# Designing a nanobody against a Pedobacter YdhG-like protein

The site on this YdhG-like domain-containing protein from Pedobacter mixes aromatic and aliphatic side chains with lysine-rich loops. A binder has to cover the greasy surface while leaving charged groups and exposed backbone with either water or a polar partner.

Target sequence: MKTDFVEIFQTIRAGLQPYTANGFTALVNSETNYELWSERKVSFEGRKEAPMYFTSVKILKGYVGFYLMSLYIEPELKAMLHPDLLKLLKGKSCFNIKRMDDTLMAQIDEALAVTFTFYKQKGWV

Starting nanobody (VHH): EVQLVESGGGLVQPGGSLTLSCAASGFTDSIDEMAWYRQAPGKKRELVAGIAIGNYLTYADSVKGRFTISRDNAKNSVYLQMNSLRAEDTAVYYCAAYTSGLDSADEFDYWGQGTLVTVSS

Modelled complex:
């Protein structure tokens, strides 16, 4: 059980890092913020071609924020995620993480795989 | 105290331009999205433009190509540049904000009081 926000952040960041081998770039990479973007330059819904945000983990005030942009874009993807993970979802796309164990990290890894498949199906990576 | 304060509304002729501003203050959580809504008399409130995390932009079809939303994260402010204004753009324009620290899903949690835009000859 981890409750230190730096340890929680580093655990999630470690789960995100392998995606840099799957078409994503860490365009933000600091001790408190790790963001993965696709540089495929996606254009949709009146937006000019630009890098496409995928996910991030950030140390915020009072919690570690784990963001999945896919849930903002396609809320129906929530049905594919573990219910216990969904209890941590605040608003549209941010999971508020205050404690970490192997079970939660496995649920995060599954959510990453689901949302990565969504990005591939859309051609955004 | 959390506040969203709109400014820049007024009377303008068709084909004219206005810039709306919304300043956010008192927020302790990350503001993940800011948006402009409008409400004309007798109509439902409708989304005009939104800017979310990752610079994800949304525009109503009726304003695409005429309106531009932008955000200054350092000032926690959002702007709406409105060009080529038409009579049907007449409405009260509301700023809205969404944060990661609230329990509400799929809803904006904070709203300004609105600023009136009147497009008339």
């Amino acid at each position: 059980m981890k409750t230190d926000f730096v340890e929680i952040f580093q655990t999630i960041r470690a789960g995100l890092q392998p995606y840099t081998a799957n078409g994503f770039t860490a365009l933000v990479n600091s001790e408190t913020n790790y963001e993965l973007w696709s540089e495929r330059k996606v254009s949709f819904e009146g937006r000019k071609e630009a890098p496409m945000y995928f996910t991030s983990v950030k140390i915020l005030k009072g919690y570690v924020g784990f963001y999945l942009m896919s849930l903002y874009i396609e809320p129906e993807l929530k049905a594919m995620l573990h219910p216990d993970l969904l209890k941590l979802l605040k608003g549209k796309s941010c999971f508020n993480i205050k404690r970490m164990d192997d079970t939660l990290m496995a649920q995060i890894d599954e959510a990453l795989a689901v949302t990565f498949t969504f990005y591939k199906q859309k051609g955004w990576v | 105290e959390v506040q969203l304060v709109e400014s820049g509304g007024g009377l303008v002729q068709p084909g004219g331009s206005l810039t709306l501003s919304c300043a956010a203050s008192g927020f302790t959580d990350s503001i993940d999205e800011m948006a402009w809504y409008r409400q004309a008399p007798g109509k439902k409130r409708e989304l005009v433009a939104g800017i979310a995390i990752g610079n994800y932009l949304t525009y109503a079809d009726s304003v695409k190509g005429r309106f531009t939303i932008s955000r200054d994260n350092a000032k926690n402010s959002v702007y709406l540049q409105m060009n080529s204004l038409r009579a049907e753009d007449t409405a009260v324009y509301y700023c809205a904000a969404y944060t990661s620290g609230l329990d509400s899903a799929d809803e904006f949690d904070y709203w300004g009081q609105g600023t009136l835009v009147t497009v008339s000859s």

All structures and binding outcomes here are computed, and none is measured. Residues are numbered sequentially along each chain rather than by an antibody scheme. Mutations are always in the binder, and each design is built on and compared with the running best.

Design 1. S100Q changes a CDR3 serine that hydrogen-bonds to target Y63, rests against target C94 and makes a backbone hydrogen bond with target N96. The design ranks lower. No reliable pose emerges, but glutamine may be too long for the space that serine occupies.

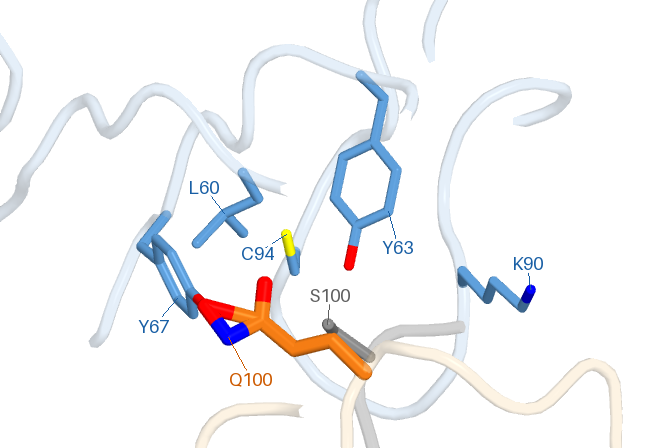
S100Q near target L60, Y63, Y67, K90 and C94, with the old side chain gray, the new one orange and target residues blue. In every panel, a dashed line is a polar contact in that particular model; some don't hold up in repeat predictions, and the text doesn't count them.

Design 2. N55Y puts an aromatic ring in CDR2, where asparagine only grazes target R47. Predicted binding is sharply reduced. The complex cannot be modelled with confidence, and so faint an original contact does not explain the loss.

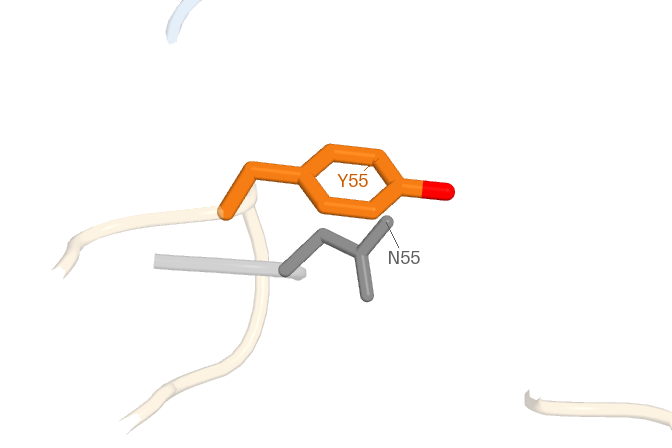
N55Y, with no target residue near enough to be drawn.

Design 3. Y56H alters the CDR2 tyrosine lying against target F44, M69, Y72 and I73. The result is inferior by the score. Its pose is uncertain, though the smaller, more polar histidine probably covers this hydrophobic patch less well.

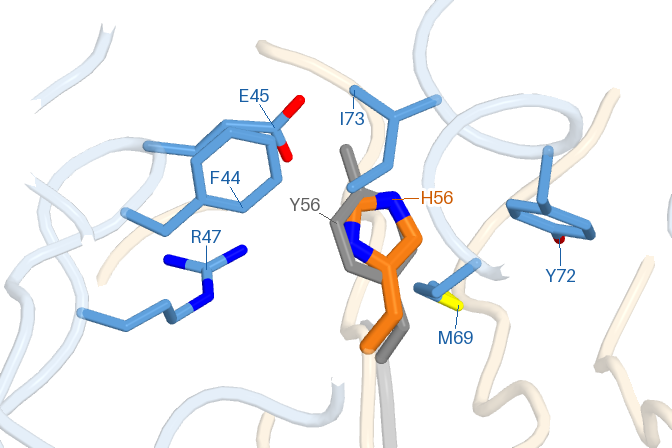
Y56H beside target F44, E45, R47, M69, Y72 and I73.

Design 4. E33D and A105D come together. In CDR1, E33 forms a salt bridge with target K92, and both packs against and hydrogen-bonds to target Y72; in CDR3, A105 only skims target K78 and G91. The pair ranks lower, with no dependable pose. Aspartate may be too short to reach the partners of E33, but the two effects cannot be separated.

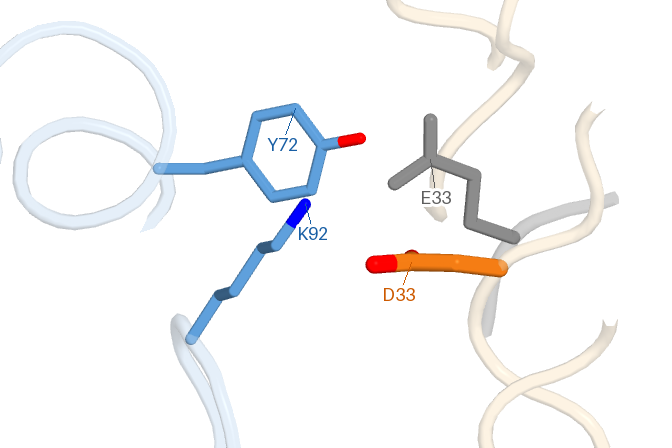
E33D with target Y72 and K92.

Design 5. S30P changes a CDR1 serine that brushes target Y67, while Y56W enlarges the ring facing target F44, M69, Y72 and I73. Predicted binding is improved, and both mutations enter the running best. P30 meets target L60, and W56 spans target M52, M69, Y72, I73 and W124. Binder S100 gains a hydrogen bond to target Y67, while binder Y98 loses those to the backbone of target K90 and G91. Broader nonpolar contact is a plausible cause, though either mutation could be responsible.

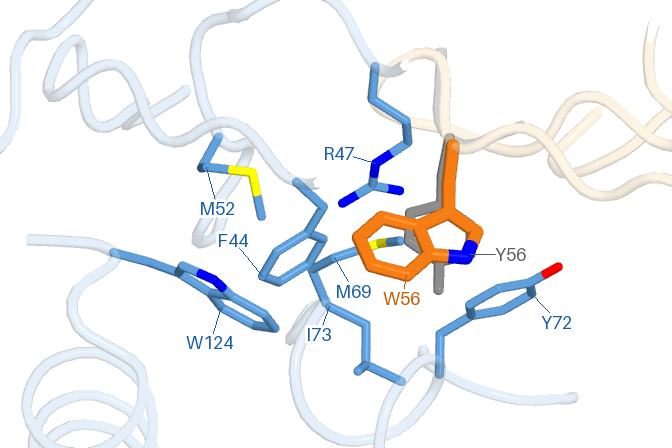
Y56W among target F44, R47, M52, M69, Y72, I73 and W124.

Design 6. D32N neutralizes a CDR1 aspartate that touches and hydrogen-bonds to target Y67. This design ranks lower. Asparagine keeps the packing but loses the bond, suggesting that the tyrosine hydroxyl prefers a carboxylate as its acceptor.

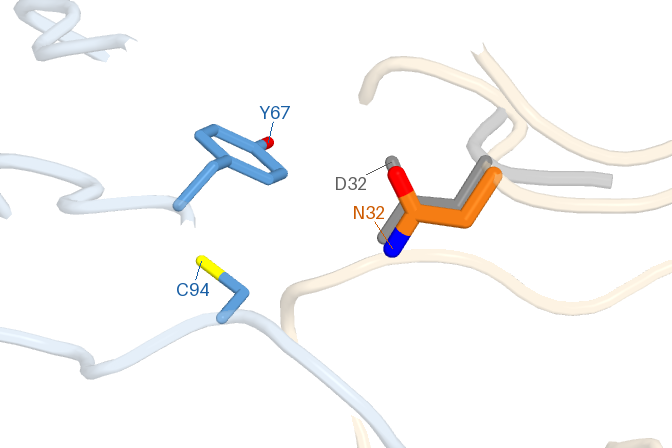
D32N with target Y67 and C94.

Design 7. P30A removes the proline ring resting on target L60. Predicted binding is essentially unchanged, and the running best keeps P30. Alanine scarcely reaches target L60 and Y67, while binder Y98 regains its hydrogen bond to the backbone of target G91. Proline seems dispensable, which points toward W56 as the source of the earlier gain.

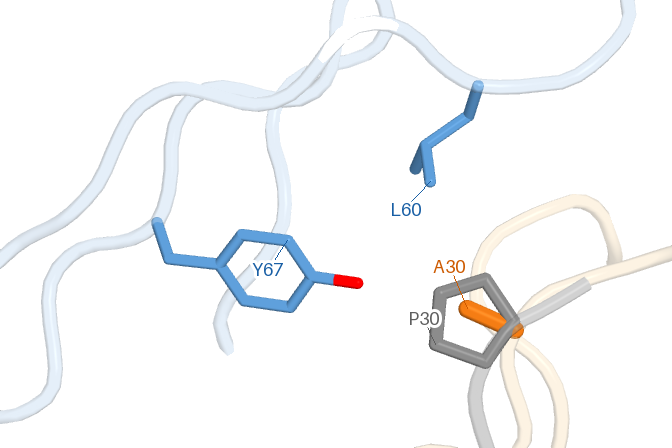
P30A near target L60 and Y67.

Design 8. G101S adds a small side chain in CDR3, where glycine makes only glancing contact with target Y63 and N96. The design ranks higher and becomes the running best. S101 packs against target Y63 and binder L102 settles onto target G91, although binder S100 loses its bond to target Y67. Serine may fill a small gap and make the loop less flexible.

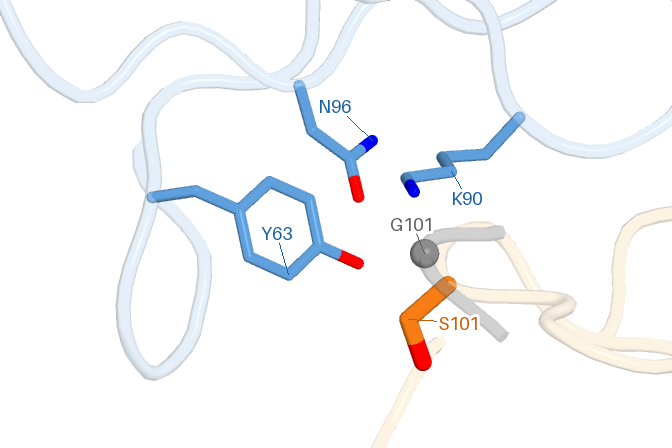
G101S beside target Y63, K90 and N96.

Design 9. Y98E replaces a CDR3 tyrosine lying against target K92 with an acid. Predicted binding is reduced. Yet E98 contacts target G91 and K92, forming both a salt bridge with that lysine and a hydrogen bond to its backbone. Binder S100 and L102 also gain hydrogen bonds, to target Y67 and G91 respectively. These contacts do not explain the result; perhaps the position is suited to tyrosine's particular shape.

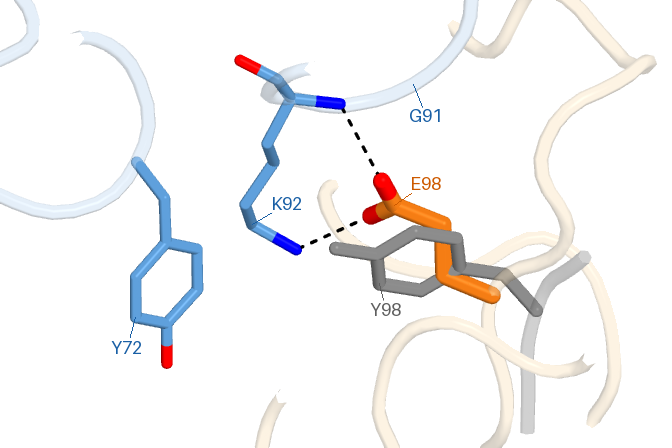
Y98E with target Y72, G91 and K92.

Design 10. E33W exchanges the glutamate engaging target Y72 and K92 for a bulky, neutral ring. It is far inferior by the score. No trustworthy pose is found, and both the lost charge pairing and crowding could contribute.

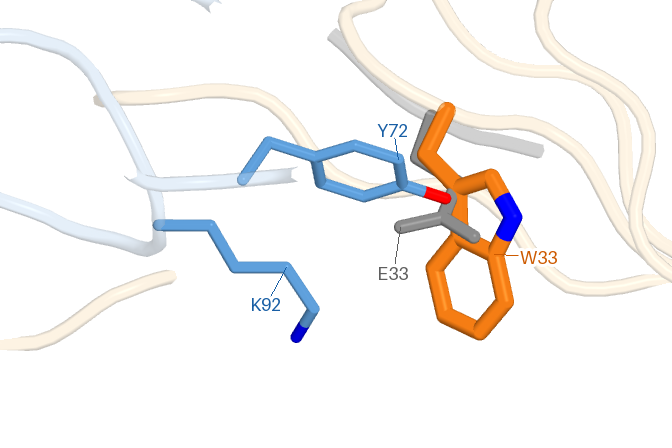
E33W near target Y72 and K92.

Design 11. I53V trims a CDR2 isoleucine that, in the running best, touches target Y53, Y67 and M69. The ranking is about the same, so I53 stays. Valine still meets target Y53 and M69, suggesting that the extra reach to target Y67 adds little.

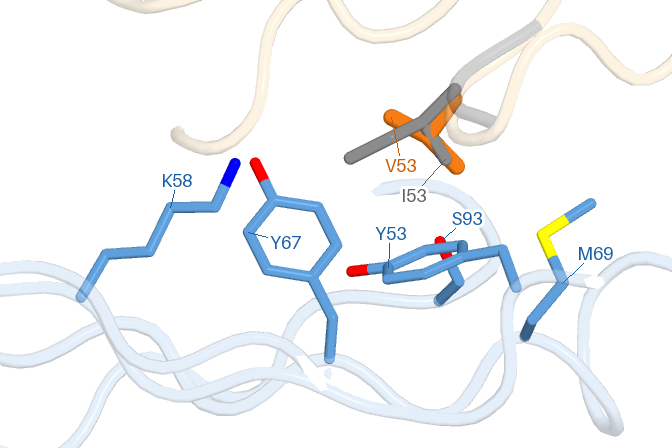
I53V among target Y53, K58, Y67, M69 and S93.

Design 12. W56F shrinks the ring that now covers target F44, M52, M69, Y72, I73 and W124. Predicted binding is greatly reduced. Phenylalanine misses target M52 and W124, and binder L102 loses contact with target G91. Together with the histidine and tyrosine results, this suggests that the patch rewards the full breadth of an indole.

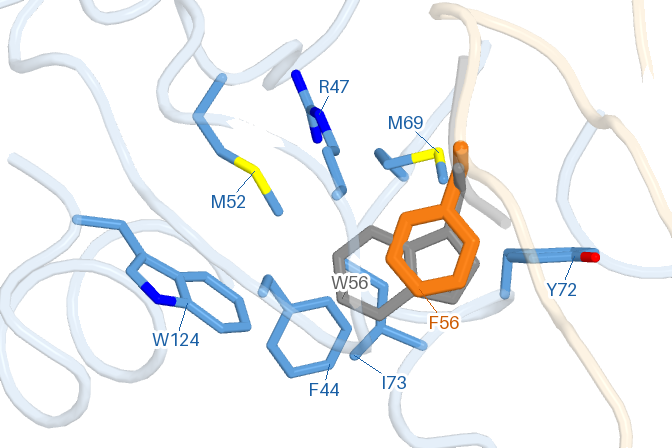
W56F among target F44, R47, M52, M69, Y72, I73 and W124.

Design 13. Y98W enlarges the aromatic side chain resting on target K92. The design ranks far lower. W98 touches target G91 and K92, but neighboring contacts shift. Binder S100 loses its backbone bond with target N96 and gains a hydrogen bond to target Y67, while binder L102 trades packing on target G91 for a backbone bond. The larger ring may disturb the seating of CDR3, again suggesting a specific fit for tyrosine.

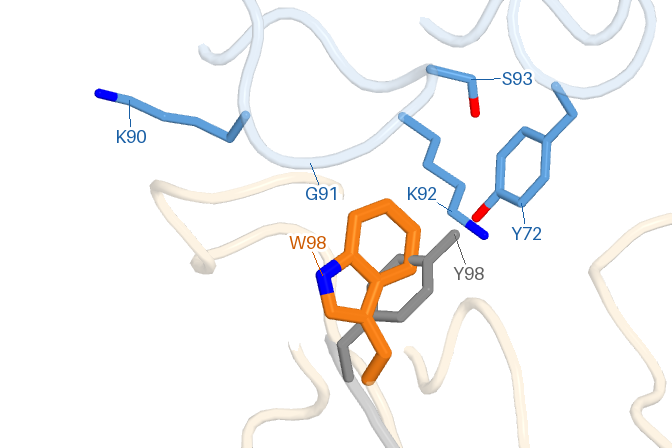
Y98W beside target Y72, K90, G91, K92 and S93.

Design 14. E33Y removes the acid paired with target Y72 and K92, and N55Q lengthens a residue that now makes a backbone hydrogen bond with target R47. The combination is much inferior by the score, and its pose is unresolved. Losing the salt bridge would fit the other results at position 33, but N55Q may share the blame.

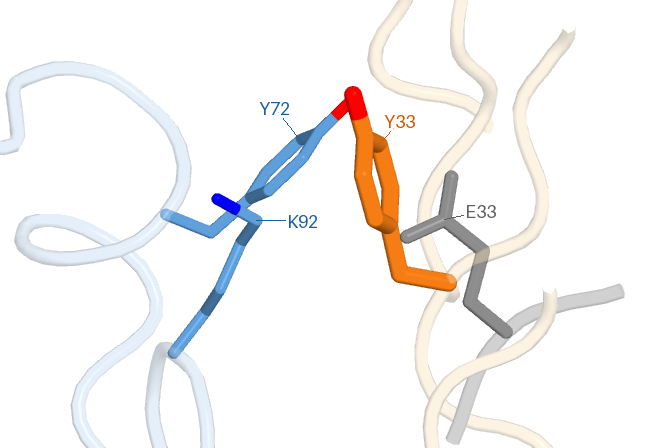
E33Y with target Y72 and K92.

Design 15. L102S swaps the CDR3 leucine touching target G91 for a small polar residue. Superior by the score, it becomes the running best. S102 makes a backbone-to-backbone hydrogen bond with target G91, binder Y98 packs against that glycine, and binder D29 gains packing and a hydrogen bond with target Y63. A smaller side chain may let the loops settle more closely. The backbone bond alone is unlikely to be the reason, since designs 9 and 13 also have it.

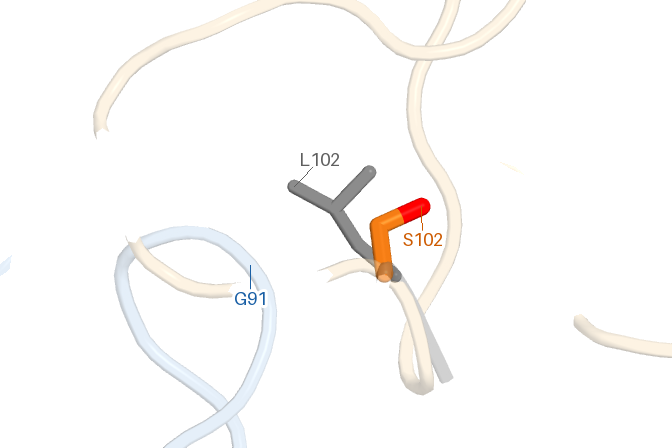
L102S next to target G91.

Design 16. S100G strips away the side chain that hydrogen-bonds to target Y63 and touches target C94. Predicted binding is reduced. Only the backbone bond with target N96 survives. Since glutamine also ranks lower, this position appears to need a short polar side chain.

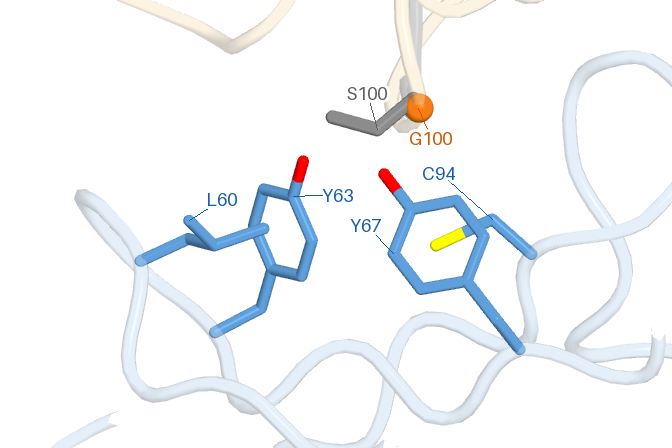
S100G near target L60, Y63, Y67 and C94.

Design 17. E33R reverses the charge of the glutamate that contacts target Y72 and pairs with target K92. The design ranks much lower. Arginine retains packing and a hydrogen bond with target Y72 but brings positive charge close to target K92, so repulsion in place of a salt bridge is the likely cause.

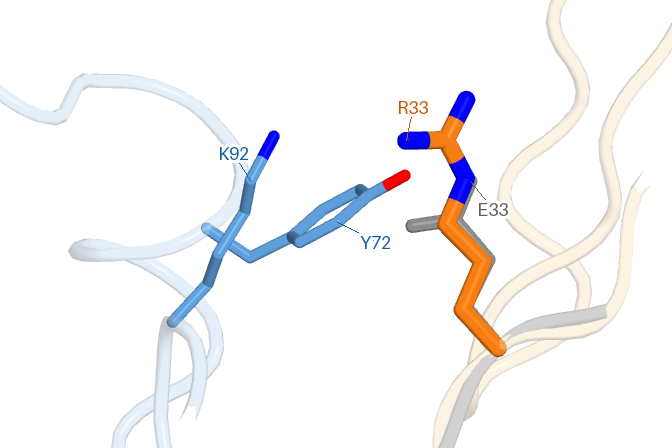
E33R beside target Y72 and K92.

The overall best is design 15, which carries S30P, Y56W, G101S and L102S. It ranks far higher than the starting nanobody, and its interface is predicted with confidence.

Final sequence: EVQLVESGGGLVQPGGSLTLSCAASGFTDPIDEMAWYRQAPGKKRELVAGIAIGNWLTYADSVKGRFTISRDNAKNSVYLQMNSLRAEDTAVYYCAAYTSSSDSADEFDYWGQGTLVTVSS

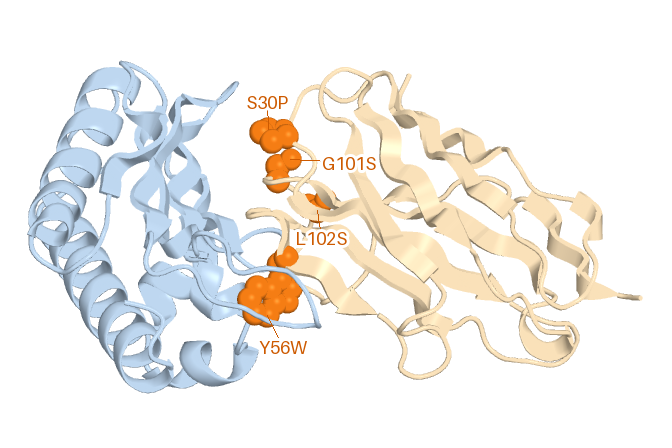
The whole final complex, with the target pale blue, the binder pale orange and side chains that differ from the start as orange spheres.

The predictions favor a binder with tryptophan at position 56, spread across the target's hydrophobic patch as far as M52 and W124. They also favor two acids in CDR1: E33 to reach target Y72 and K92, and D32 to accept a hydrogen bond from target Y67. In CDR3, they prefer tyrosine at 98 against target G91 and K92, with serines at 100 to 102 fitting along target Y63, C94, N96 and G91. Binder positions 30 and 53 are more forgiving, tolerating alanine and valine respectively.

The changes to avoid, by the same predictions, are a smaller ring at 56, an aromatic or positive residue at 33, neutralizing 32, tyrosine at 55, and lengthening or removing the side chain at 100. At 98, neither glutamate nor tryptophan substitutes for tyrosine, despite their added contacts.